Target, a DUF960 domain-containing protein from Streptococcus: MAFTNTKGRYASFGVVTSLPPELIDVFWEILDNNLKDVFTLDTLLTFQLVNNQGQLSFKYYDKYSKTVIVSDYATKFDPFYPEIVQIIDNNGRETIILPYELDIDL

Starting binder, a nanobody (VHH): QLQLVESGGGLVQAGGSMRLSCAASRNIILYKLGWHRQAPGKQRELVAKIFFSTTNYADSVKGRFTISRDNTKNTVYLQMNSLKVEDTAVYYCAARESFSILLYWGQGTQVTVSS

The two are predicted to dock like this:
Amino acid sequence: MAFTNTKGRYASFGVVTSLPPELIDVFWEILDNNLKDVFTLDTLLTFQLVNNQGQLSFKYYDKYSKTVIVSDYATKFDPFYPEIVQIIDNNGRETIILPYELDIDL
Amino acid sequence: QLQLVESGGGLVQAGGSMRLSCAASRNIILYKLGWHRQAPGKQRELVAKIFFSTTNYADSVKGRFTISRDNTKNTVYLQMNSLKVEDTAVYYCAARESFSILLYWGQGTQVTVSS
Repeated sequence: MAFTNTKGRYASFGVVTSLPPELIDVFWEILDNNLKDVFTLDTLLTFQLVNNQGQLSFKYYDKYSKTVIVSDYATKFDPFYPEIVQIIDNNGRETIILPYELDIDL
Repeated sequence: QLQLVESGGGLVQAGGSMRLSCAASRNIILYKLGWHRQAPGKQRELVAKIFFSTTNYADSVKGRFTISRDNTKNTVYLQMNSLKVEDTAVYYCAARESFSILLYWGQGTQVTVSS
């Protein structure tokens, strides 16, 4: 079971250069308040940033139930934000990262 | 576990078009998906890949090939236009979950482009 023994939290270079700090913090708030201890989490979590009528929404894709959990924010959608943001738990080191930074060739 | 079955290959004249399909045995929304090809005597090479809205193409096919997917049908497509003789190869569908070492392959489908 992932995200049960947090030792540190990090954001990748791609994330810190693509998102403002307050939006980076939103991913941790969603994890802590909406996902952790509520659902069985894999070591890799996938979020999609979507345009909800000009405002930003975060979609979490649950691998097991195929449920999409949507979190709406009163913040303007910016098409230069990355579409997909992931969080990986590496033995308690939890990192927000972009898919290309985890890119294992297909 | 994950099974991939390609279809749509065959014989086509240079300049023609062809669409390959790859049916997956389960939901693929969180998979990195793509197409590789292997010409006789050559190494298998990546042709195109897709993850959500992000696509990438080999330089040799950019502008001629389009990868897409239909998550409701668990299917990945490769639309091949302006085909050249050098596109002749066996085309393989591939899938991998992010951060997984497990790479799934289809059986391959032959594409032969005649001049």

The site on the target comprised a strand surface (Leu44, Thr46, Gln48, Tyr61, Lys66, Ile84, Gln86), the loop residues Lys63 and Glu83, the helical residues Pro99 and Leu102, and the C-terminal tail from Asp103 to Leu106, where acidic and aliphatic side chains alternate. Residues were numbered sequentially along each chain, not by an antibody scheme. All structures and binding outcomes were computed rather than measured.

Introducing serine 53 to glutamate into CDR2 of the starting nanobody, the initial baseline, loosened its predicted grip on the target. Ser53 had hydrogen-bonded to target Glu83 through both backbone and side chain. The mutant could not be placed reliably, but a negative charge beside Glu83 was a plausible cause of the loss.

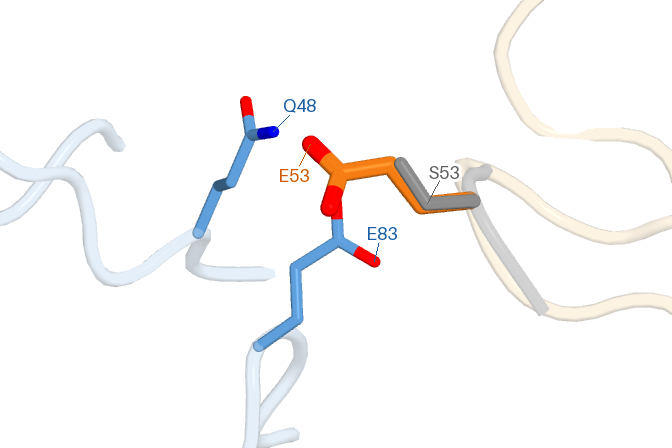
Serine 53 (gray) to glutamate (orange), overlaid on the baseline pose, with target Gln48 and Glu83 in blue. The close-ups each come from a single predicted structure, whose polar contacts are dashed; the description keeps to bonds found in a majority of the models.

The verdict on glutamate 97 to threonine, in CDR3, was reduced predicted binding. Glu97 had formed a salt bridge with target Lys63, which a short, neutral threonine cannot reproduce. Losing that charge pair probably mattered, although the mutant gave no dependable pose to inspect.

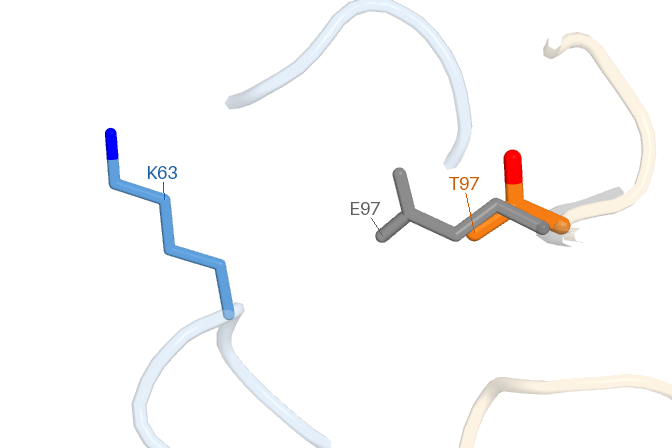
Glutamate 97 to threonine, with target Lys63.

Carrying phenylalanine 99 to glycine in CDR3, the modelled complex appeared more stable than the baseline. The phenyl ring had rested against target Ile88 and Leu102. Glycine gave up that packing and made a backbone hydrogen bond to target Asp103, while binder Ser98 gained a hydrogen bond to target Gln86. A small, flexible residue may have let the loop settle into these polar contacts. This mutant became the baseline.

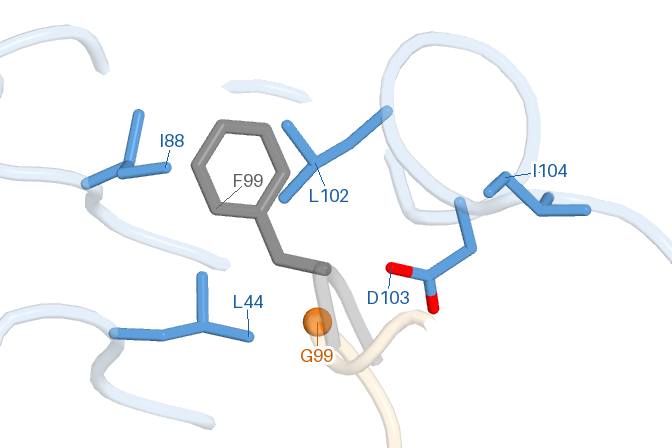
Phenylalanine 99 to glycine, with target Leu44, Ile88, Leu102, Asp103 and Ile104.

The expected effect on affinity of leucine 30 to asparagine, in CDR1, was strongly detrimental. Leu30 had lain against Thr46 and Tyr61 on the target's strands, and the mutant's placement was uncertain. Asparagine is close to leucine in size but polar, which suggested that this patch favored a nonpolar partner.

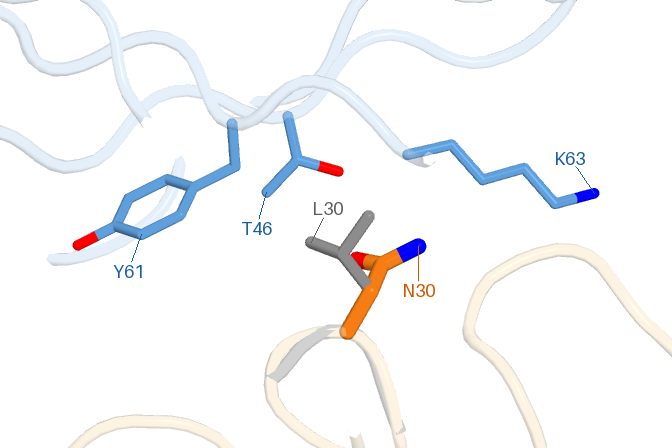
Leucine 30 to asparagine, overlaid on the baseline pose, with target Thr46, Tyr61 and Lys63.

Grafting serine 98 to aspartate onto the baseline weakened its predicted hold on the target. In CDR3, Ser98 had hydrogen-bonded to target Gln86 and Asp103. Aspartate kept the bond to Gln86 and touched target Leu44, but lost the bond to Asp103. A hydroxyl can donate a hydrogen bond to a carboxylate, whereas a second carboxylate was more likely repelled.

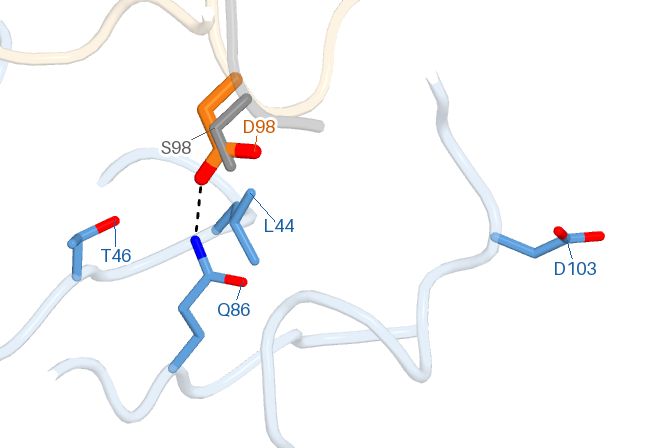
Serine 98 to aspartate, with target Leu44, Thr46, Gln86 and Asp103.

For lysine 32 to tyrosine, in CDR1, the computed verdict was improved binding. Lys32 had formed a salt bridge with target Asp103 in the starting design, but in the current baseline it only lay against that residue. Tyrosine both packed against Asp103 and hydrogen-bonded to it, and binder Phe51 gained contact with target Ile84. The rigid ring may have presented its donor better than the flexible lysine did. The substitution was carried forward with Gly99.

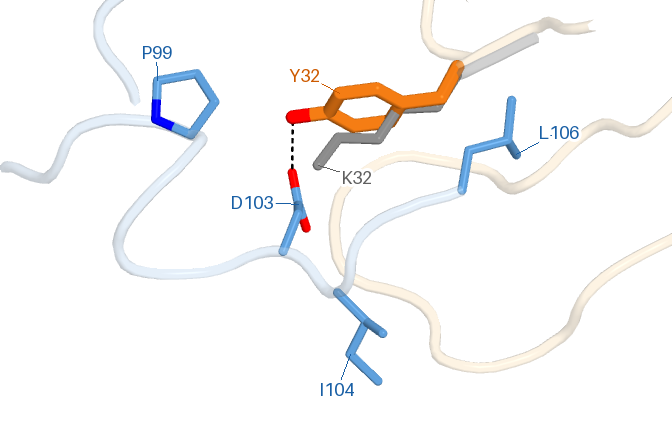
Lysine 32 to tyrosine, with target Pro99, Asp103, Ile104 and Leu106.

With serine 98 to aspartate made on this new baseline, the modelled complex appeared far less stable. Asp98 kept the hydrogen bond to target Gln86 and added others to target Thr46 and, through its own backbone, Lys63, but again lost Asp103. Binder His36 gained a hydrogen bond to the backbone of target Leu106, and binder Leu103 packed against that same residue. However, binder Tyr32 lost its hold on Asp103, and binder Phe51 left target Ile84. The new contacts apparently did not compensate, and undoing the gains that came with Tyr32 may explain the larger penalty.

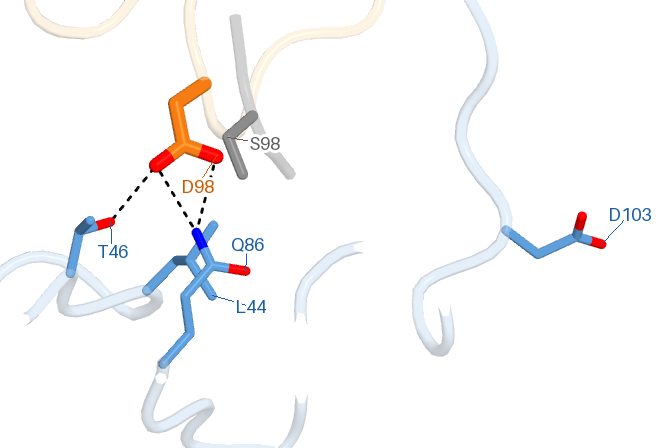
Serine 98 to aspartate in the Tyr32 background, with target Leu44, Thr46, Gln86 and Asp103.

The predicted effect of alanine 94 to arginine, at the base of CDR3, was detrimental to affinity. Ala94 had packed against the target's terminal Leu106. Arginine exchanged that contact for a salt bridge with target Asp105, and binder Arg96 lost its packing against target Ile104. The bulky side chain probably disturbed the fit of the tail by more than the charge pair could repay.

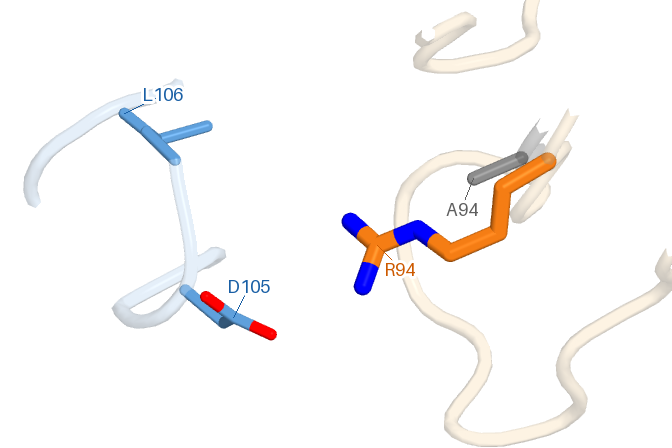
Alanine 94 to arginine, with target Asp105 and Leu106.

Adding isoleucine 101 to serine in CDR3 left the predicted grip essentially unchanged, and the baseline was kept. Both side chains only grazed target Ile104, consistent with a peripheral position where size and polarity mattered little.

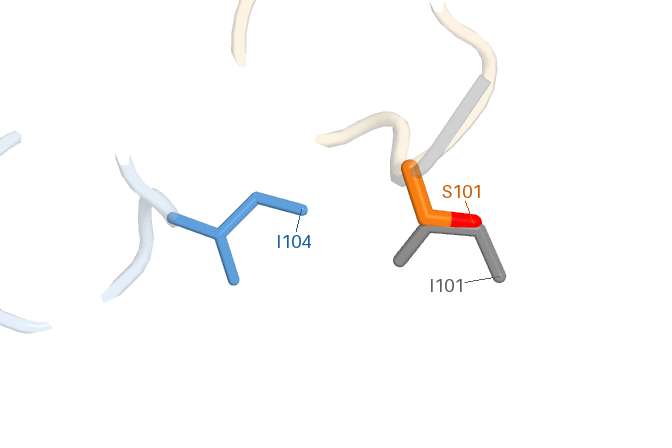
Isoleucine 101 to serine, with target Ile104.

The verdict on asparagine 27 to glutamate, in CDR1, was about the same predicted binding, and the substitution was not retained. Glutamate lay against target Lys66 as asparagine had. Despite the opposite charges, no salt bridge appeared.

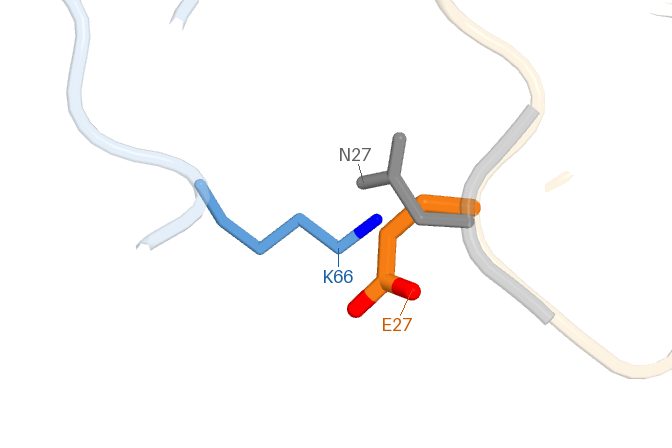
Asparagine 27 to glutamate, with target Lys66.

Carrying asparagine 27 to tyrosine, the modelled complex appeared about as stable as the baseline, which stayed in place. Tyrosine extended the packing from target Lys66 to Ser65 and hydrogen-bonded to the backbone of both. The contacts did not explain why this brought no gain.

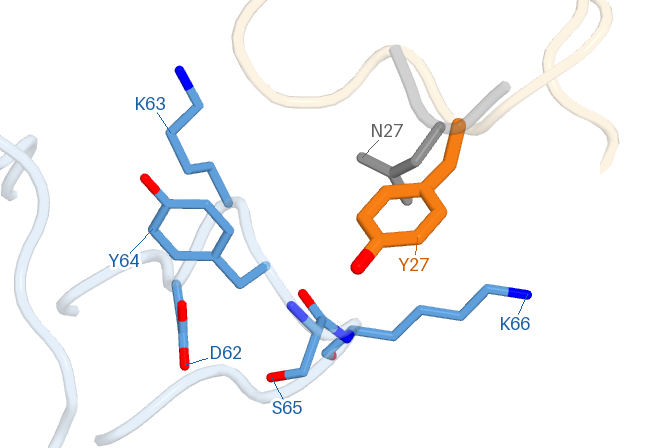
Asparagine 27 to tyrosine, with target residues Asp62 through Lys66.

The expected effect on affinity of phenylalanine 52 to leucine, in CDR2, was severely detrimental. Phe52 had spanned Thr46, Gln48, Tyr61 and Ile84 on the target's strands, whereas leucine reached only Tyr61 and Ile84. Its neighbors in the binder also suffered: Phe51 lost contact with target Pro99, and Ser53 lost its backbone hydrogen bond to target Glu83. The broad, flat ring seemed both to cover the strand surface and to position the rest of CDR2.

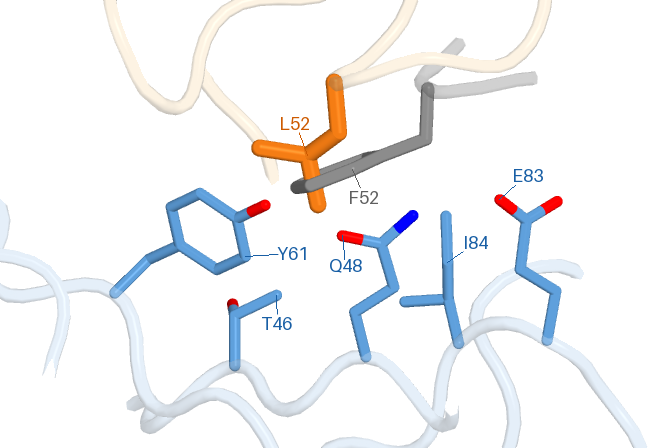
Phenylalanine 52 to leucine, with target Thr46, Gln48, Tyr61, Glu83 and Ile84.

Grafting arginine 96 to tyrosine onto the baseline greatly loosened its predicted grip. This CDR3 arginine had formed a salt bridge with target Asp103, packed against target Ile104 and hydrogen-bonded to its backbone. Tyrosine preserved the Ile104 interactions and also reached target Leu106, but could not form the salt bridge. Positive charge beside the acidic tail thus appeared to be worth more here than extra packing.

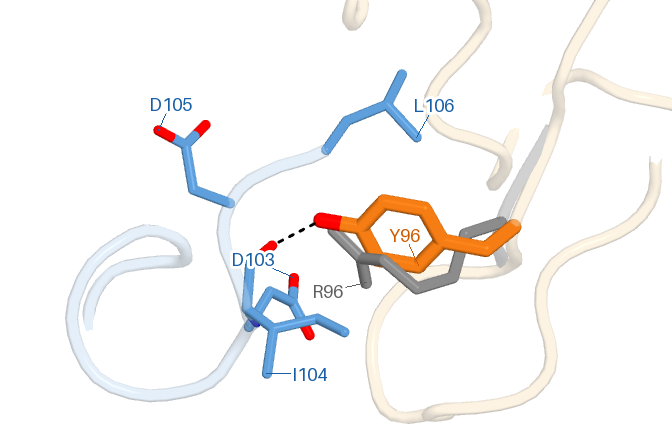
Arginine 96 to tyrosine, with target Asp103, Ile104, Asp105 and Leu106.

For phenylalanine 52 to valine, the computed verdict was sharply reduced binding. No trustworthy pose emerged to show what remained of the ring's contacts with target Thr46, Gln48, Tyr61 and Ile84. Together with the leucine mutant, the result suggested that hydrophobicity was insufficient without the reach or shape of the ring.

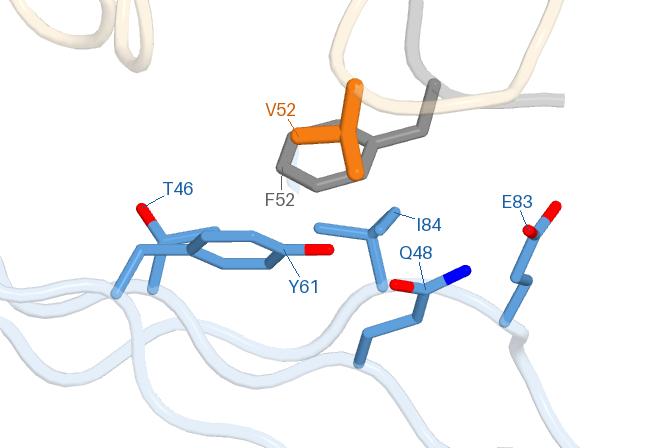
Phenylalanine 52 to valine, with target Thr46, Gln48, Tyr61, Glu83 and Ile84.

With glycine 99 to tyrosine, the modelled complex appeared less stable than the baseline. Tyrosine restored the packing against target Ile88 and Leu102 seen with the original phenylalanine, and gave up the backbone hydrogen bond to target Asp103. Both aromatic residues therefore fared worse than glycine, supporting the inference that the backbone mattered more than side-chain packing at this point in CDR3.

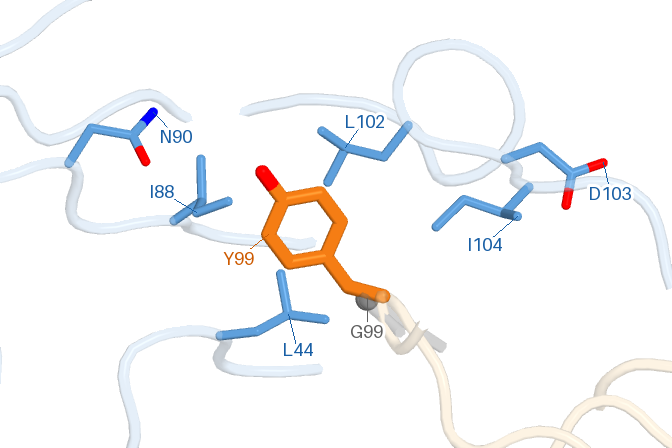
Glycine 99 to tyrosine, with target Leu44, Ile88, Asn90, Leu102, Asp103 and Ile104.

The predicted effect of phenylalanine 51 to methionine, in CDR2, was a large loss of affinity. Phe51 had sat against target Ile84 and Pro99, linking strand and helix, whereas methionine merely brushed target Asp105. Binder Phe52 also lost contact with target Tyr61, binder Ala94 parted from target Leu106, and binder Arg96 lost its hydrogen bond to the backbone of target Ile104. These scattered losses suggested that the rigid ring braced the interface in a way a flexible chain could not.

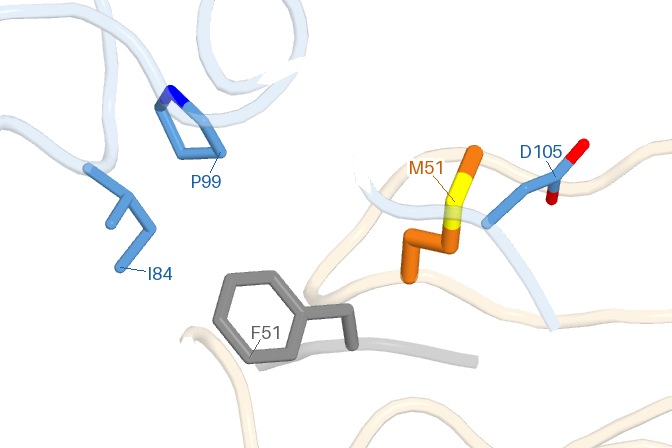
Phenylalanine 51 to methionine, with target Ile84, Pro99 and Asp105.

The best design combined phenylalanine 99 to glycine with lysine 32 to tyrosine. It was predicted to bind far better than the starting nanobody, and its interface was modelled with moderate confidence.

Final sequence: QLQLVESGGGLVQAGGSMRLSCAASRNIILYYLGWHRQAPGKQRELVAKIFFSTTNYADSVKGRFTISRDNTKNTVYLQMNSLKVEDTAVYYCAARESGSILLYWGQGTQVTVSS

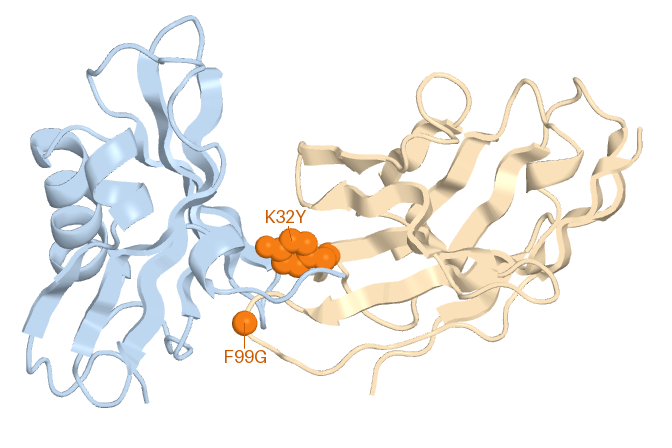
The whole final complex, with the target in pale blue, the binder in pale orange and the side chains that differ from the start as orange spheres.

Overall, the predictions favored a binder that met the target's strands and adjacent helix with nonpolar side chains: aromatic rings at binder positions 51 and 52, and leucine at 30. Around target Asp103 they favored hydrogen-bonding groups and a positive charge, supplied by binder Tyr32, Arg96, Ser98 and the backbone of Gly99. They also preferred a small alanine at 94 against target Leu106, a serine at 53 beside target Glu83, and an acidic residue at 97 opposite target Lys63. Binder positions 27 and 101 tolerated the substitutions tried, without benefit.

The predictions disfavored acidic side chains at binder positions 53 and 98, aromatic bulk at 99, arginine at 94, a polar residue at 30, loss of the charge at 96 or 97, and replacement of either CDR2 phenylalanine with a nonaromatic side chain.